# Varying a nanobody against an IrrE N-terminal-like domain protein

The target was an IrrE N-terminal-like domain-containing protein from Microbacteriaceae.

Target sequence: MTKPGGYNPFEHAERLGIQIVYRRLTTSNGLWVPDLHAIFLQPRMRAVHERSVLAHELGHACLGHRHSTPKLERQADHFAARHLIDPQHLDYVRRTSSDPNVWANEVGVTLNLLEVFLKSA

Starting nanobody, numbered sequentially: DVQLVESGGGLVQPGGSLRLSCVASGFTFSSYNMGWVRQAPGKGLEWVSEILPNGNTDYADSVKGRFAISRDNAKNTLYLQMNRLKPEDTAVYYCARGESEGQEAGYAGQGTQVTVSS

Predicted starting complex, target first:
Amino acid sequence: MTKPGGYNPFEHAERLGIQIVYRRLTTSNGLWVPDLHAIFLQPRMRAVHERSVLAHELGHACLGHRHSTPKLERQADHFAARHLIDPQHLDYVRRTSSDPNVWANEVGVTLNLLEVFLKSA
Amino acid sequence: DVQLVESGGGLVQPGGSLRLSCVASGFTFSSYNMGWVRQAPGKGLEWVSEILPNGNTDYADSVKGRFAISRDNAKNTLYLQMNRLKPEDTAVYYCARGESEGQEAGYAGQGTQVTVSS
Repeated sequence: MTKPGGYNPFEHAERLGIQIVYRRLTTSNGLWVPDLHAIFLQPRMRAVHERSVLAHELGHACLGHRHSTPKLERQADHFAARHLIDPQHLDYVRRTSSDPNVWANEVGVTLNLLEVFLKSA
Repeated sequence: DVQLVESGGGLVQPGGSLRLSCVASGFTFSSYNMGWVRQAPGKGLEWVSEILPNGNTDYADSVKGRFAISRDNAKNTLYLQMNRLKPEDTAVYYCARGESEGQEAGYAGQGTQVTVSS
């Protein structure tokens, strides 16, 4: 569930005119399809994973990616982490717990994206 | 460069048939999931069908039993046989390259118009 006043990647996709098409994917949970101005998403993901995957694919869209390399994947992860994670909220949670899994849960992202955010500091 | 070129669309009466083709280039066609996506006037994109490298197929419920997807890997060509067409099948039909192993962006062609009208 998105937090009030926080980044909502579904609203972001809507503002960009990007359509979301749910379909089974075999090797990934999301796929940016620039020729259709659309993102394909794996159906029935848990909400935290779905938000994280969609923000990552929006990274590809906003950065103009037309293919995928390790560098471009890292750029999309950084985009997702920067948009999904509120630094002030994370600072508060880190003062009240020393467990990174608690931090990720409280800020509403996957542990992977939290690590991306922390390493970029 | 990846290219996907659809053809075979046109005007057909309800109950009629059409066969769409999509010629692919710029990648190893036989290694990718391939599919069809359509967009009816004023509507969003709708997934229609896909075919995997091993030949397994899947269909949206709205077209099961009427549409048949196939591929010819020797000709780098994807097909969609559309039978018992209905007015609600009216749409632009896009050929789409899906996944393979590894990190790949998705691609689609320019689309071919199918119009089902009396």

All structures and binding outcomes here are predictions, with no experimental measurements behind them.

## CDR3 and its neighbours at the target's 26–28 loop

The first design changed E to H at position 104, in the binder's CDR3, and gave a predicted gain. The glutamate had only grazed target L31 and S68, whereas the histidine rested against target T27, and binder E99 picked up contact with target L31. A compact, largely neutral ring may have fitted here better than an acid. H104 was carried forward.

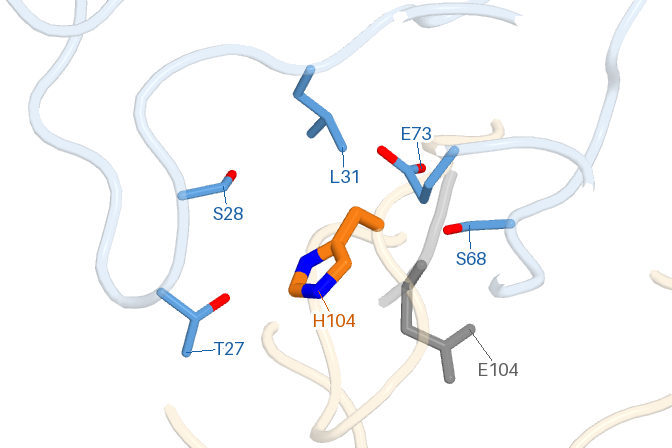
E to H at position 104 near target T27, S28, L31, S68 and E73, with the old side chain gray, the new one orange and target residues blue. Throughout, dashed lines are the polar contacts of just the one model drawn; the text counts only contacts that most of the models share.

Changing H to F at position 104 brought a large predicted loss. Histidine had lain against target T27, but the phenylalanine variant could not be placed reliably on the target. An aromatic ring alone, without histidine's polar nitrogens, was apparently not enough.

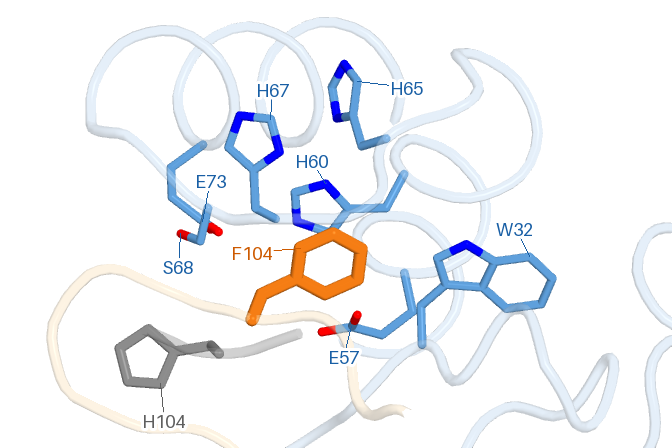
H to F at position 104, with target W32, E57, H60, H65, H67, S68 and E73.

In CDR2, L to H at position 52 left predicted binding about the same. The leucine had packed against target T26, which the histidine scarcely reached, and binder E99 and Q103 each gave up a hydrogen bond. Those contacts seemed to matter little, and L52 stayed.

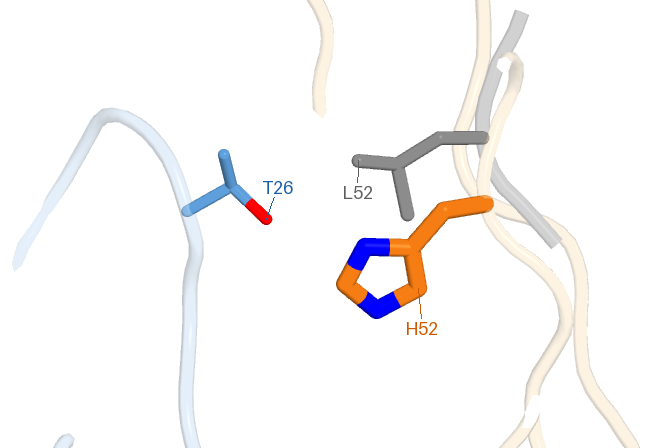
L to H at position 52, beside target T26.

The next design paired E to L at position 99 with G to Y at position 102, both in CDR3, and the result was a large predicted loss. Binder E99 had hydrogen-bonded to target T26, T27 and S28, while G102 had brushed target S68. The variant had no dependable pose, and the blame could not be assigned to either replacement alone.

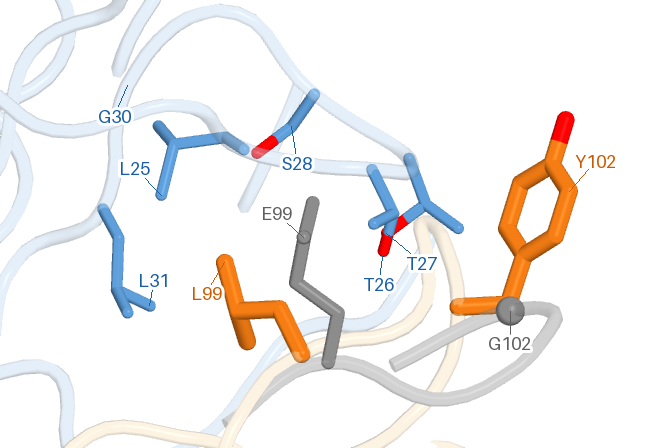
E to L at position 99 and G to Y at position 102, with target L25 to S28, G30 and L31.

Predicted binding was essentially unchanged by Q to T at position 103. The glutamine had touched target S68 and hydrogen-bonded to its backbone; the shorter threonine kept no consistent contact. That bond appeared dispensable, but with nothing gained, Q103 remained.

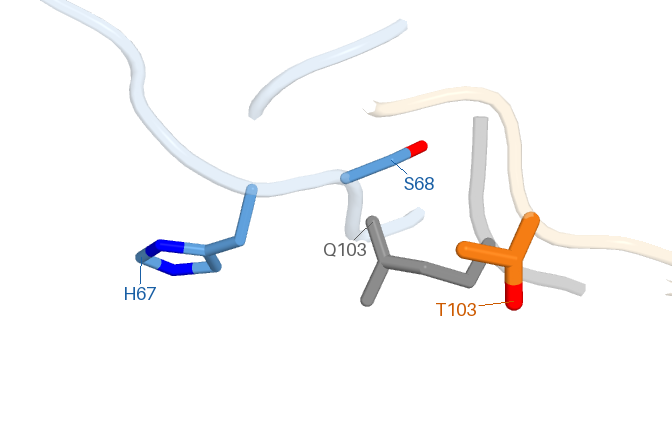
Q to T at position 103, near target H67 and S68.

In CDR1, N to H at position 33 was also neutral in the predictions. A hydrogen bond to target T26 gave way to packing against the same residue, and binder E99 lost its own bond to T26. The new contact may have offset the old ones. The best design so far kept N33.

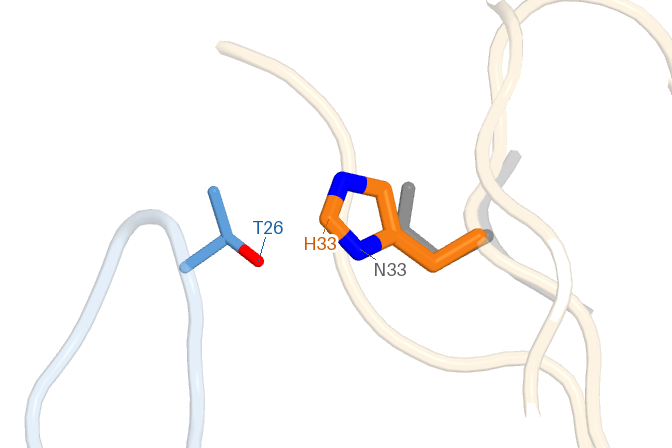
N to H at position 33, beside target T26.

Back in CDR3, H to K at position 104 produced a large predicted loss. The histidine had leaned on target T27, while the lysine variant yielded no trustworthy arrangement to inspect. A long, flexible, positively charged side chain was evidently a poor substitute for the small polar ring.

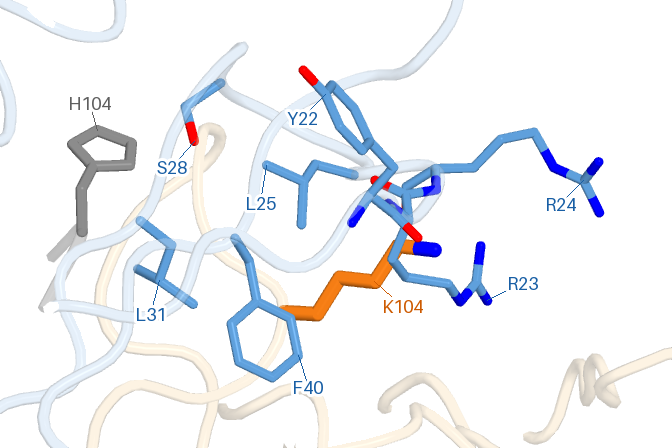
H to K at position 104, laid onto the earlier design's pose, with target Y22 to L25, S28, L31 and F40.

## The base of CDR2 and target R23

Changing E to D at position 50, where the binder's CDR2 begins, earned a predicted gain. The glutamate had formed a salt bridge with target R23. Aspartate preserved it and also paired with and packed against target R24, which binder L52 and N56 now engaged too.

Keeping the charge on a shorter side chain plausibly let CDR2 settle against both arginines. A few contacts disappeared elsewhere, including that of binder V37 with target F40, but D50 joined H104 in the best design so far.

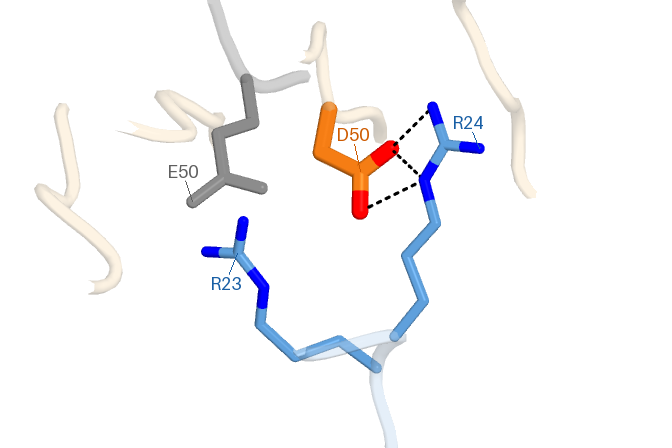
E to D at position 50, with target R23 and R24.

## CDR3 between the target's W32 strand and 65–68 loop

With D50 in place, H to F at position 104 was tried again and gave a predicted loss. The histidine had made only glancing contacts in this model, and phenylalanine packed against target S28 and S68. However, binder D50 lost its hold on target R24, as did the backbone of binder N56. Closer packing in one loop may have come at the expense of another, and H104 stayed.

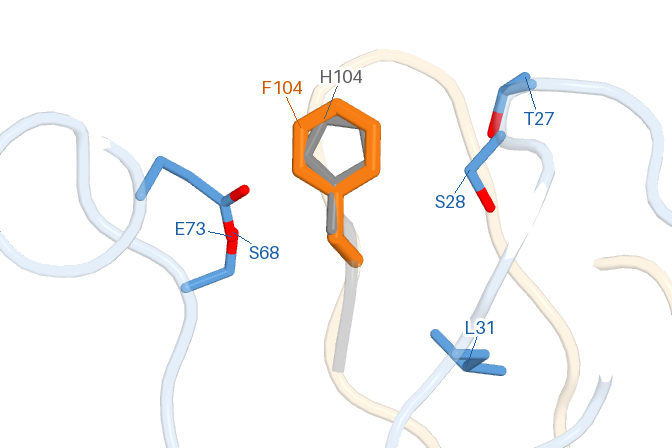
H to F at position 104, among target T27, S28, L31, S68 and E73.

Combining E to V at position 99 with A to V at position 105 led to a large predicted gain. At 99, the glutamate's hydrogen bonds to target T27 and S28 were exchanged for a backbone bond to T27 and nonpolar contact with L31. At 105, alanine had reached only target H67. Valine nestled among target W32, P34, H60, H65, R66 and H67, and its backbone bonded to S68.

Binder H104 also gained a hydrogen bond to the backbone of target G30. The branched valine at 105 seemed to fill a ring-lined pocket, although this design alone could not divide the credit. Both replacements were carried forward.

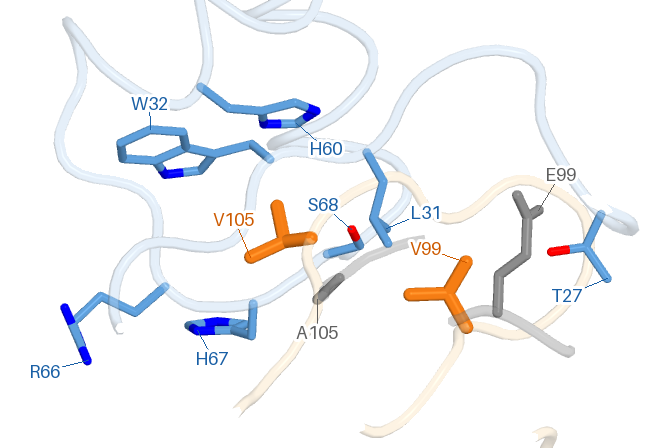
E to V at position 99 and A to V at position 105, with target T27, L31, W32, H60, R66, H67 and S68.

A predicted loss followed from G to Q at position 102. Neither residue did more than skim the target. Binder Y107 gained a bond to the backbone of target R66, but binder V105 lost its backbone bond to target S68. Glycine's flexibility may have helped the loop seat its neighbours, and it was retained.

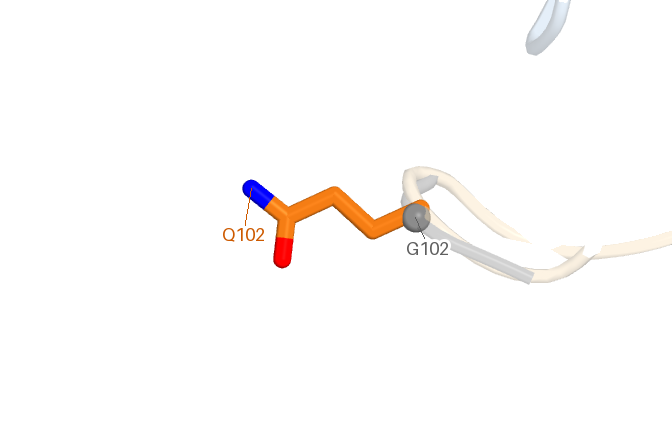
G to Q at position 102, with no target residue near enough to be drawn.

Further along the loop, G to K at position 106 caused a large predicted loss. The glycine had bonded backbone to backbone with target W32, and no reliable pose emerged with lysine. So close an approach to the target strand probably left little room for a long, charged side chain.

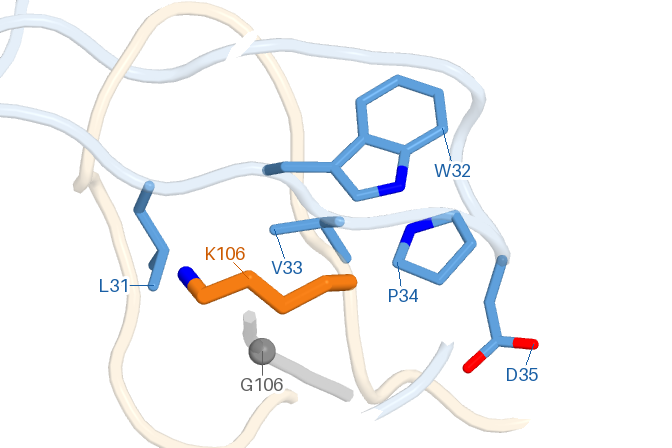
G to K at position 106, laid onto the earlier design's pose, with target L31 to D35.

Another design joined H to K at position 104 with V to Y at position 105, for a large predicted loss. In the best design so far, H104 lay against target H56, E57 and E73. Its side chain bonded to target G30 and E57, and its backbone to W32, S68 and E73, while V105 occupied the adjacent pocket. The variant could not be positioned with confidence. Tyrosine may have been too bulky, but lysine had already done badly alone and could have accounted for the result.

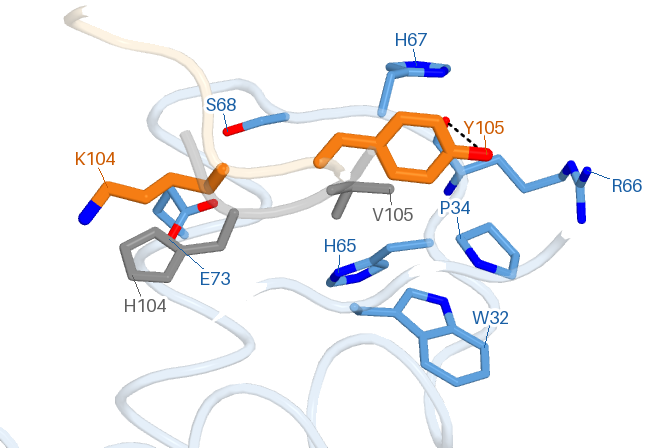
H to K at position 104 and V to Y at position 105, with target W32, P34, H65 to S68 and E73.

Together, V to D at position 105 and G to P at position 106 also gave a large predicted loss. The binder shifted, and aspartate touched only target H67. Proline, which has no backbone NH to donate, packed against target L31 and V33 in place of the bond to W32. Either a charge at the pocket or the broken backbone pairing could have been responsible.

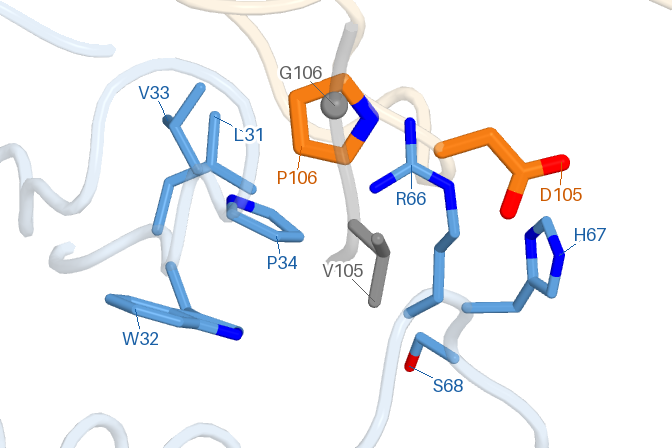
V to D at position 105 and G to P at position 106, with the old binder laid onto the new pose beside target L31 to P34 and R66 to S68.

## The flanks of CDR2

On either side of CDR2, D to P at position 50 and D to P at position 58 resulted in a large predicted loss. Both aspartates had formed salt bridges with target R23, and neither proline held a lasting contact. The pose moved, and binder V105 lost its bond to target S68. The missing charges were a likely cause, though proline could also have distorted the binder's strands.

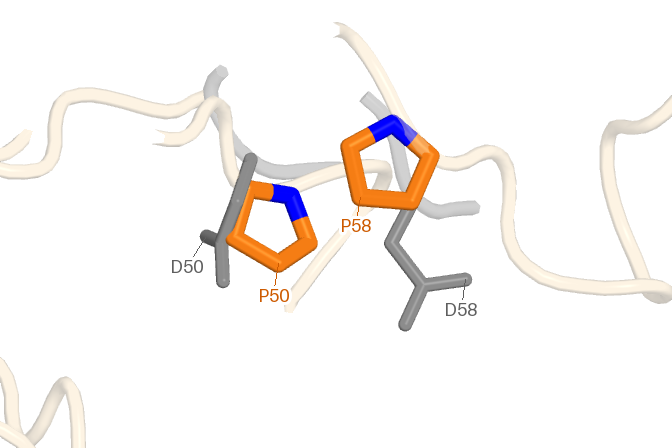
D to P at positions 50 and 58, with the old binder laid onto the new pose and no target residue near enough to be drawn.

## The pocket beside target H67

Changing V to A at position 105, with V99 left in place, brought a large predicted loss. Alanine kept only target H67 of the valine's partners, and binder H104 lost its backbone bond to target S68. This single replacement isolated the importance of V105, suggesting that its extra methyl groups both filled the pocket and steadied the neighbouring histidine.

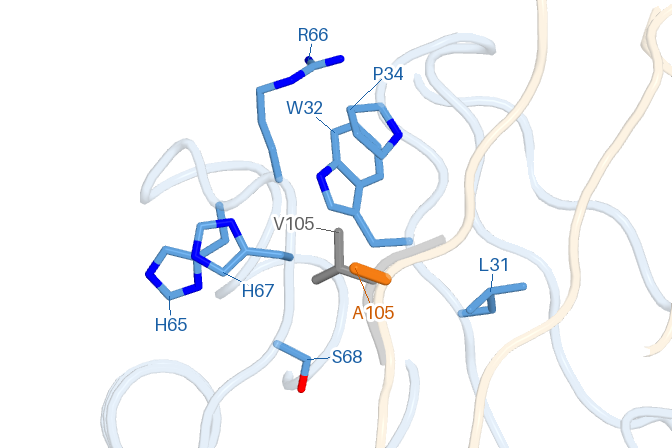
V to A at position 105, with target L31, W32, P34 and H65 to S68.

## The whole interface

The best design overall carried E to D at position 50, E to V at position 99, E to H at position 104 and A to V at position 105. It showed a large predicted gain over the start, with a confidently modelled interface.

Final sequence: DVQLVESGGGLVQPGGSLRLSCVASGFTFSSYNMGWVRQAPGKGLEWVSDILPNGNTDYADSVKGRFAISRDNAKNTLYLQMNRLKPEDTAVYYCARGVSEGQHVGYAGQGTQVTVSS

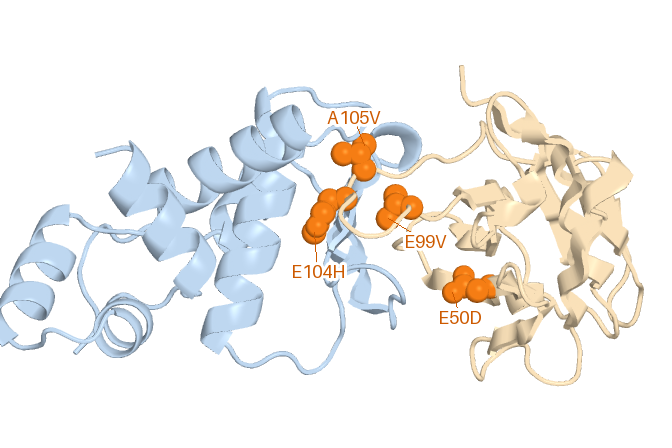
The final complex, with the target pale blue, the binder pale orange and side chains that differ from the start as orange spheres.

The predictions favored a binder anchored by three consecutive CDR3 residues: a hydrogen-bonding histidine at 104 near target E57, a compact hydrophobic valine at 105 between target W32 and the 65–68 loop, and a glycine at 106 paired with the W32 backbone. They also favored acidic side chains facing target R23, with aspartate preferred to glutamate at 50 and D58 alongside it. V99 was compatible with this arrangement, though never tested alone. Binder V37, L45, W47, Y94 and A108 added contacts but were not varied.

Binder positions 33, 52 and 103 tolerated the replacements tried, without benefit. The predictions disfavored phenylalanine or lysine at 104, alanine at 105, glutamine at 102 and lysine at 106. Prolines at 50, 58 and 106, and aspartate or tyrosine at 105, also looked worth avoiding, though that evidence came only from paired replacements.